# Tuning a minibinder against a COQ10 START domain protein

The target is the bacterial Coenzyme Q-binding protein COQ10 START domain-containing protein.

Target sequence: MRMPIELGVLSAALLLASGPVRAAGEAEVRTAQIAEEGSSISWGHAVAIIDEPIDEVLPVVVDYANYVQFMPNFTKSKVLAQRGHRAMVYMEVSVASGTFTLWGQLTFSESAGDGEARLVEARLVDGNMNAFRATWRLVPVDGGARTEVDFRIYVHPDMPLPSAVFSRENERAAGKTVRALRTRVAAAATRS

Starting binder sequence: MEEYLYSPESKEQLRKNAGKYPKTPEEAIRALAIILLEVADGIVKDEFIKAVAQSFIDKYGDESGLTYEEVVAKLRAAVEKLKKK

Backbone model:
Amino acid sequence: MRMPIELGVLSAALLLASGPVRAAGEAEVRTAQIAEEGSSISWGHAVAIIDEPIDEVLPVVVDYANYVQFMPNFTKSKVLAQRGHRAMVYMEVSVASGTFTLWGQLTFSESAGDGEARLVEARLVDGNMNAFRATWRLVPVDGGARTEVDFRIYVHPDMPLPSAVFSRENERAAGKTVRALRTRVAAAATRS
Amino acid sequence: MEEYLYSPESKEQLRKNAGKYPKTPEEAIRALAIILLEVADGIVKDEFIKAVAQSFIDKYGDESGLTYEEVVAKLRAAVEKLKKK
Repeated sequence: MRMPIELGVLSAALLLASGPVRAAGEAEVRTAQIAEEGSSISWGHAVAIIDEPIDEVLPVVVDYANYVQFMPNFTKSKVLAQRGHRAMVYMEVSVASGTFTLWGQLTFSESAGDGEARLVEARLVDGNMNAFRATWRLVPVDGGARTEVDFRIYVHPDMPLPSAVFSRENERAAGKTVRALRTRVAAAATRS
Repeated sequence: MEEYLYSPESKEQLRKNAGKYPKTPEEAIRALAIILLEVADGIVKDEFIKAVAQSFIDKYGDESGLTYEEVVAKLRAAVEKLKKK
């Protein structure tokens, strides 16, 4: 009986639920866990199609200063420095109904991927987390009318929780983040 | 690699306001119970409570002033109390 057995269902965590789910016509956000070599904690993975061109999606992904407006449970998001495609951002996220705050000073980097893909990567510089990494991969699809979003997040808070709980929270955080992005982009599109 | 354009005092000032965190073992246990309920969509299996209690003991051990059995009992109680909300 040495293997940790955390078979419970995960719900909210580092990032709270996105806004109201649009019922009709909304494509499902697919989530999974991705193994990390040398770790018992998995990445959260979320994939969705957003019904907007990449030129409407990418600006929302990199609008770091306004994450507090649409990313769940963000209580602070401040761009400390920015130069070109790189930014240093300070973020705070409320956890456990405000009982605990995760904070981090993160670097964000935008780059080109293969083909027409665009990448945004976040890495931890300082914070109260043992590890934080996140990646966005955005790909134009359907002749550029829509965007495929592939989001991955690995968070290891400094909390006494089993690895399976962190892994499930990462998966749920990934899904909620992508849903929040889709809602924000859709709202921006109807206003323009 | 591009240079960052901020002062050390600004970074220090932001960090002064960083991070509400549990200050007592009881607050920490309550936070863990909240996470468990969120993770399990309100259905927390006892084996999950025991796994969290073990992680708590592994991390804090004697510093908490609590035994494994006390943490289990406090987690069960916190979960039950929070379910009534």

Every structure and binding outcome here comes from computational prediction, with nothing measured.

## The binder's loops and first two helices

Q: What does Y4P, near the binder's N-terminus, do to complex formation?

A: It is predicted to leave complex formation about the same. Binder Y4 rests against target A81, while proline makes no lasting contact, so that contact seems dispensable here. The starting design remains the parent sequence, the best so far and the basis for the next candidate.

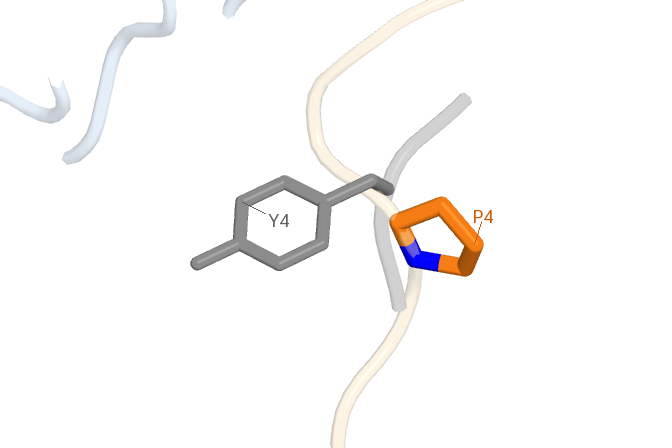
Y4P, with the old binder laid onto the new pose: the old side chain is gray and the new one orange, while target residues, blue in close-ups, are too distant to appear. Throughout, dashed lines are the polar contacts of just the one model drawn; some don't hold up in repeat predictions, and the text doesn't count them.

Q: Are Y4W, I35Q and V39W together harmful or helpful?

A: Very harmful, the prediction suggests. In the binder's second helix, I35 sits among target V95, A96, M159 and L161, and binder V39 meets target V165 and E169. The candidate has no reliable placement on the target. Polar glutamine may suit that hydrophobic patch poorly, and tryptophan may be too bulky at 39, but neither effect can be separated from the loop change Y4W.

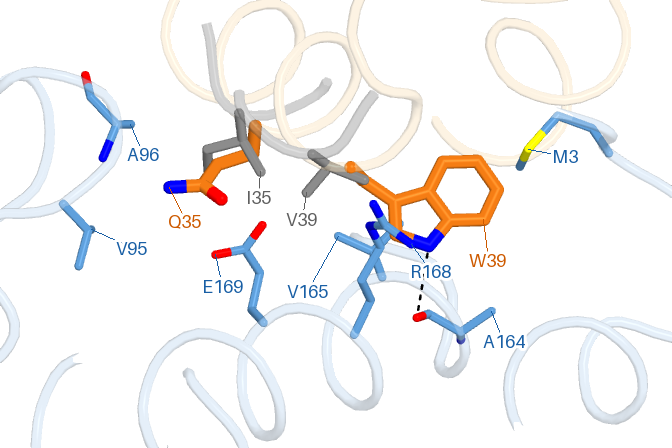
V39W and I35Q, with target residues including V95, A96, V165 and E169.

Q: What is the expected affinity change for D41M?

A: A decrease. Binder D41, in the loop after the second helix, only grazes target R172, and with methionine the binding arrangement becomes uncertain. Losing a negative charge near arginine could matter, though so faint a contact does not fully explain the result.

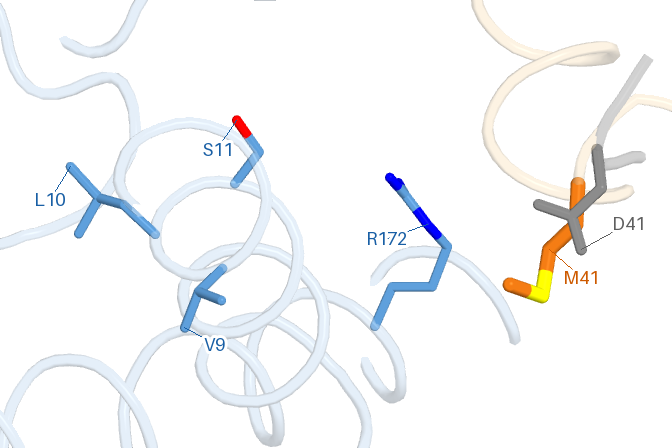
D41M, with target V9, L10, S11 and R172.

Q: Would the loop changes E2D and K20Q help or hurt the interaction?

A: Neither, really, in the model. Binder position 2 gives up a marginal contact with target R83. Binder K20 forms a backbone hydrogen bond with target T101, whereas glutamine only brushes target T99, F100 and T101. Elsewhere, binder K11 gains a salt bridge to target D126 and binder I35 leaves target A96. These shifts may cancel out, and the parent sequence stays.

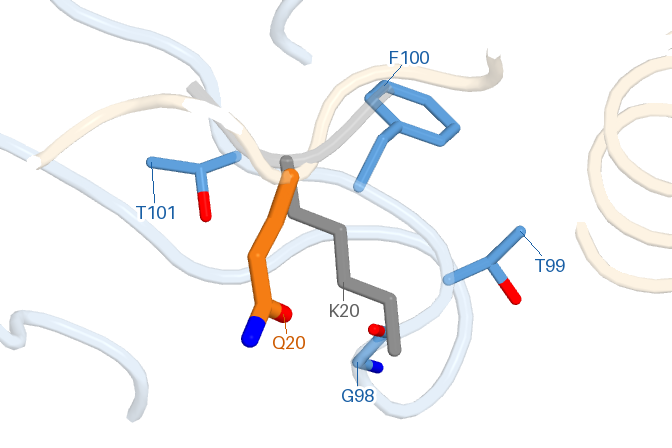
K20Q, with target G98, T99, F100 and T101.

Q: If we make Y4K, R15Y and K20F, do we lose affinity?

A: Yes, predicted affinity falls. In the binder's first helix, R15 lies against target W103 and forms a salt bridge with target D126, which neutral tyrosine cannot do. The loop residues that meet target A81 and T101 change too, and without a dependable model of the new complex, the cause remains open.

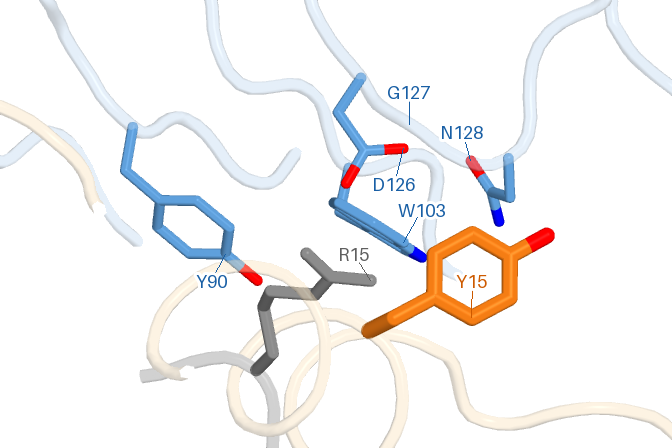
R15Y laid onto the earlier design's pose, with target Y90, W103, D126, G127 and N128.

## The third helix and the interface edges

Q: Does combining V52L and Y60F weaken the interaction?

A: Yes, it greatly weakens the modelled interaction. Both positions lie in the binder's third helix, where V52 contacts target L161 and P162, and binder Y60 contacts target P160. The changes look conservative, adding one carbon and removing one hydroxyl, yet the candidate finds no convincing fit. This pair alone cannot tell us which matters.

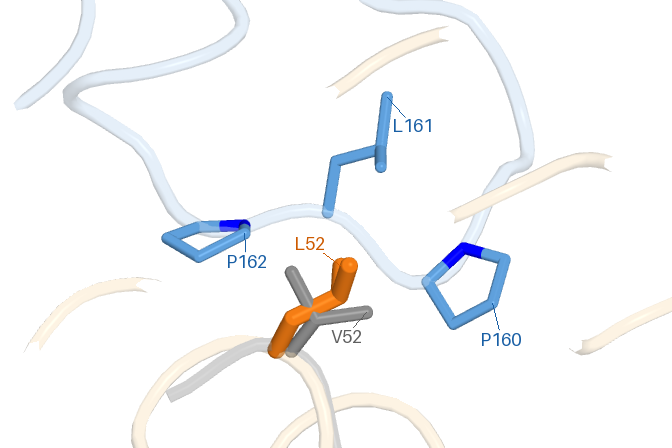
V52L, with target P160, L161 and P162.

Q: How do Y4I, A18L and V39L affect complex formation?

A: Complex formation is predicted to be disfavoured. In the parent sequence, loop residues Y4 and A18 touch target A81 and W103 respectively, while binder V39 leans on the target helix at V165 and E169. The larger leucines might crowd these sites, but the new contacts are too uncertain to confirm that or single out one change.

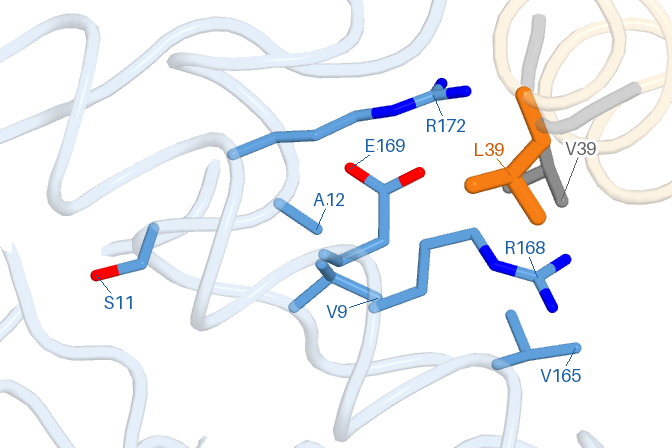
V39L, with target residues including V165, R168, E169 and R172.

Q: Is V52L on its own harmful or helpful?

A: Severely harmful, by prediction, and again no clear binding arrangement emerges. V52L is therefore enough to account for the earlier pair's result, leaving the effect of Y60F unknown. Compact valine probably fits so closely against target L161 and P162 that the longer, differently branched leucine cannot replace it.

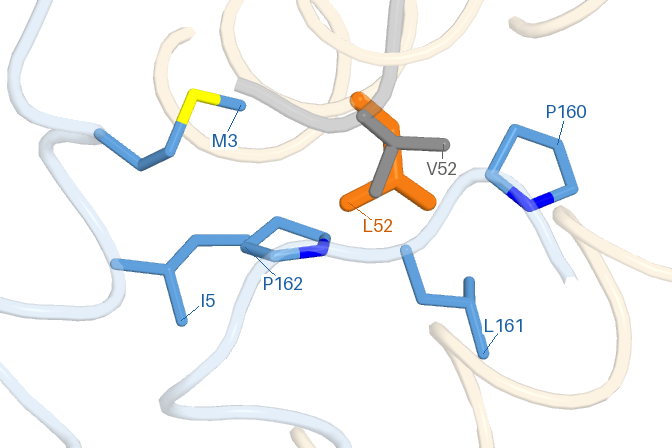
V52L, with target M3, I5, P160, L161 and P162.

Q: What affinity change should we expect from Y60W?

A: None to speak of. Tryptophan rests on target P160 as tyrosine does, and binder K59 adds a contact with target M159. Aromatic faces often pair well with proline rings, which may explain the tolerance. The parent sequence keeps Y60.

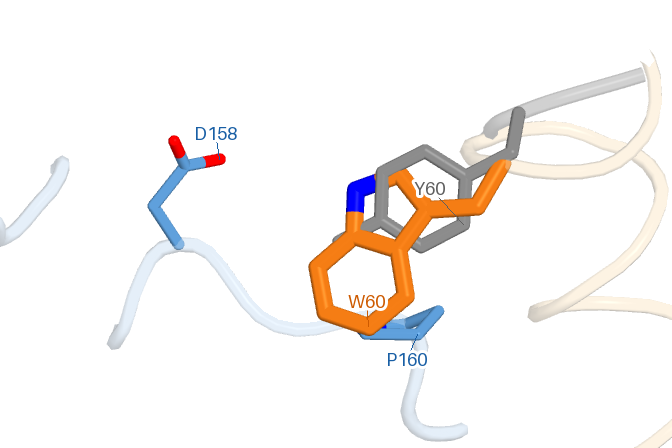
Y60W, with target D158 and P160.

Q: Would K59V help or hurt the interaction?

A: It is predicted to hurt. From the third helix, binder K59 touches target D158 and P160 and forms a salt bridge with the aspartate. Valine has neither the reach nor the charge for this, a plausible reason why the candidate cannot be placed reliably.

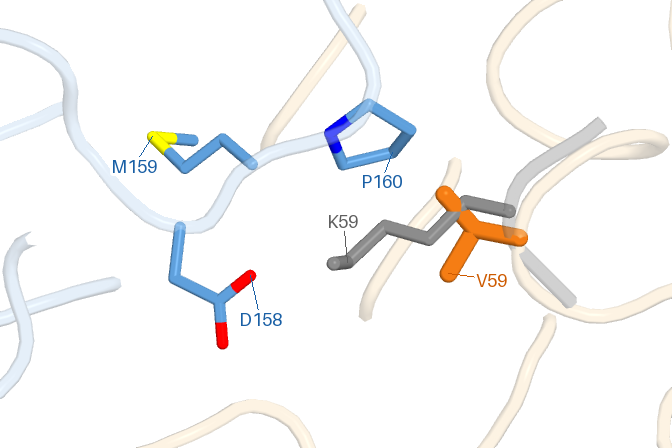
K59V laid onto the earlier design's pose, with target D158, M159 and P160.

Q: If we make Y60L, do we lose affinity?

A: Yes, computed affinity falls sharply, and the bound arrangement is unclear. Tyrosine and tryptophan both serve against target P160, so hydrophobicity alone seems insufficient. The position probably needs the breadth or reach of a large aromatic side chain.

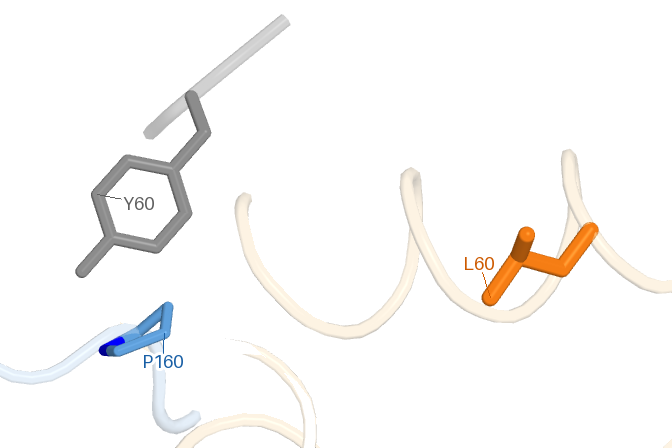
Y60L laid onto the earlier design's pose, with target P160.

Q: Do N17R, G19Q and E38L together weaken the interaction?

A: Yes, they are expected to weaken it. The original contacts are all slight: binder N17 in the first helix with target K76 and E92, binder loop residue G19 with target T101 and W103, and binder E38 in the second helix with target A96. These explain little, and the candidate has no trustworthy pose. Losing glycine's flexibility in the loop is one possible cause.

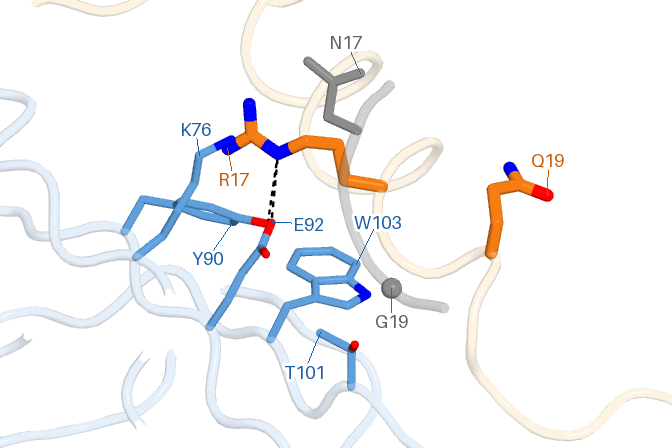
N17R and G19Q, with target K76, Y90, E92, T101 and W103.

## Across the target's loop, strands and helix

Q: What do A28V and F48L do to complex formation?

A: Complex formation is predicted to be strongly favoured. Neither A28 in the binder's second helix nor F48 in its third has a persistent target contact. Afterwards, binder V28 just reaches target P160, and binder L48 skims target V165. Binder Y21 gains a hydrogen bond to the backbone of target D158, and binder I34 meets target S97, while binder A31 leaves target T99.

The light direct contacts hardly explain so large a gain. The helices may settle together differently, but neither change is tested alone. Both enter the parent sequence.

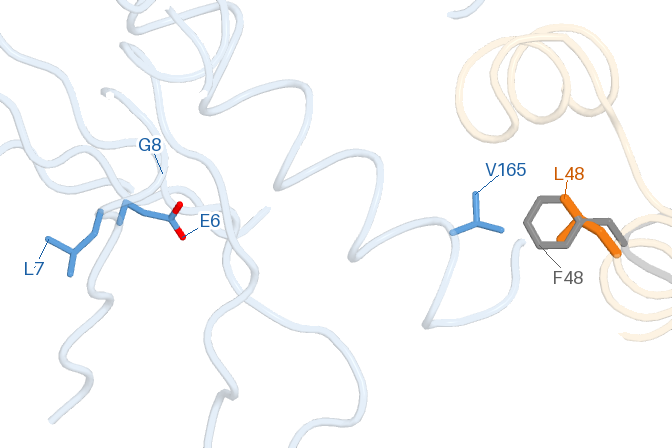
F48L, with target E6, L7, G8 and V165.

Q: Are L5I, L14V and E38R harmful or helpful to this parent sequence?

A: Harmful, according to the model. Binder position 5 remains a marginal loop contact. In the first helix, binder V14 still touches target Y90 but lacks the backbone hydrogen bond that leucine makes to it. E38R turns a like-charge pairing with target E169 into a salt bridge, yet puts a positive charge against target R172.

Binder K20 also loses its backbone bond to target T101, and binder I34 leaves target S97 as binder A31 returns to target T99. The new salt bridge apparently cannot offset the combined costs, and none of the changes is kept.

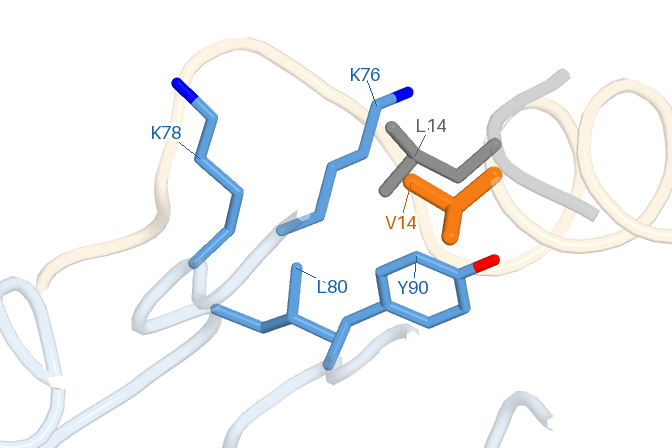
L14V, with target K76, K78, L80 and Y90.

Q: What is the expected affinity change for R15V, V28L and F56Y?

A: An increase. Binder V15 gives up arginine's salt bridge to target D126 but lies against both target Y90 and W103, while binder K11 takes over the bridge. The longer L28 of the binder makes fuller contact with target P160, which binder position 56 touches with either ring. Binder S7 gains packing and a backbone hydrogen bond with target L80, although binder Y21 loses its bond to target D158 and binder A31 its contact with target F100.

Better hydrophobic packing may be responsible, though the credit cannot be divided. All three changes join the parent sequence.

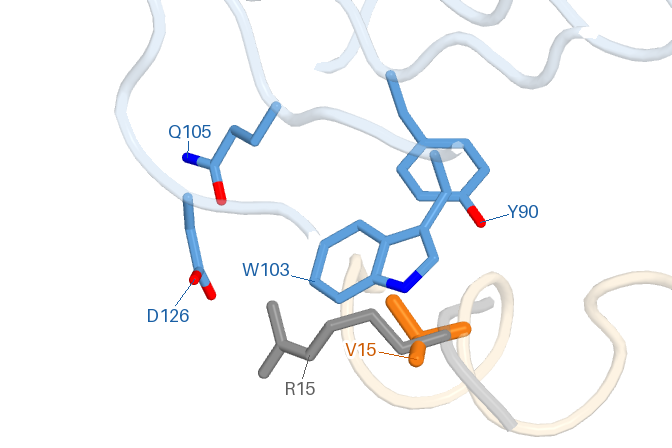
R15V, with target Y90, W103, Q105 and D126.

Q: Would A40Y help or hurt the interaction?

A: It is predicted to help. At the end of the binder's second helix, alanine has no sustained target contact, while tyrosine reaches target V165 and R168. Its ring probably adds useful surface against the valine and the arginine's long side chain. Binder L36 also meets target V165, and the backbone of binder V39 hydrogen bonds to target R168. Target E169 loses its contact with binder I35 but also its like-charge neighbour, binder E38. A40Y is carried forward.

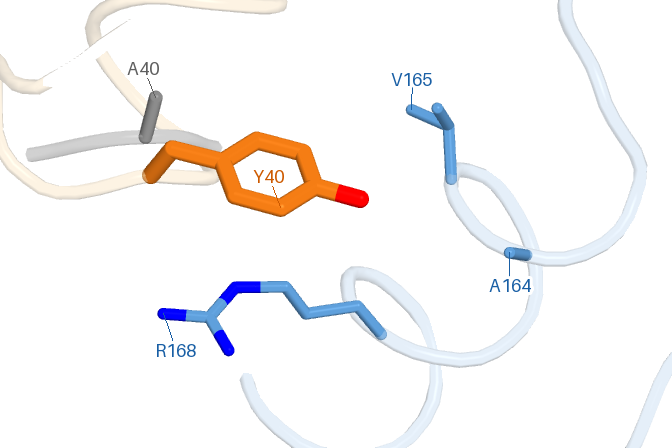
A40Y, with target A164, V165 and R168.

Q: If we make Y4F and L14F, do we lose affinity?

A: No, predicted affinity is kept. Binder F4 loses tyrosine's hydrogen bond to target R83 but spreads along target A81, Q82 and R83. Binder F14 keeps leucine's partners, target K78 and Y90, adding target K76 and L80 and a backbone hydrogen bond to that same Y90. Meanwhile, binder K11 slips off target L80 and binder V15 off target Y90. Contact seems redistributed without net benefit, so the parent sequence stays.

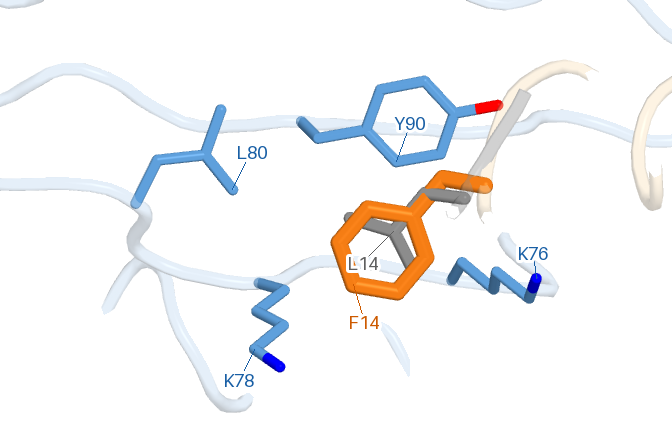
L14F, with target K76, K78, L80 and Y90.

## The whole interface

The best design overall differs from the start by R15V, A28L, A40Y, F48L and F56Y. It ranks far above the start in predicted binding, and its interface is modelled with confidence.

Final binder sequence: MEEYLYSPESKEQLVKNAGKYPKTPEELIRALAIILLEVYDGIVKDELIKAVAQSYIDKYGDESGLTYEEVVAKLRAAVEKLKKK

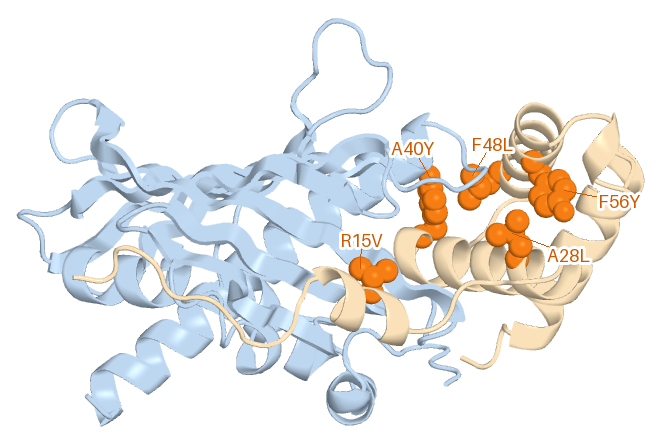
The whole final complex, with the target pale blue, the binder pale orange and the side chains that differ from the start as orange spheres.

The predictions favour a close, largely hydrophobic fit around the target loop from D158 to P162. On the binder, that means compact valine at 52, a long positive side chain at 59 and tyrosine or tryptophan at 60, supported by L28, L32, I35 and Y56. Toward the target helix, they favour binder Y40 against target V165 and R168, and acidic binder D41, which in the final model forms salt bridges with target R168 and R172.

Along the target's strands, the favoured design offers hydrophobic residues at 14 and 15, K11 to pair with target D126, and backbone hydrogen bonds from binder S7 and K20. Binder position 4 appears tolerant, while binder V15, L28, L48 and Y56 are supported only as parts of combined changes.

The predictions argue most strongly against leucine at binder position 52 or 60, and also against K59V and D41M. A polar residue at binder position 35 and extra bulk at 18 or 39 deserve caution, though that evidence comes only from combinations.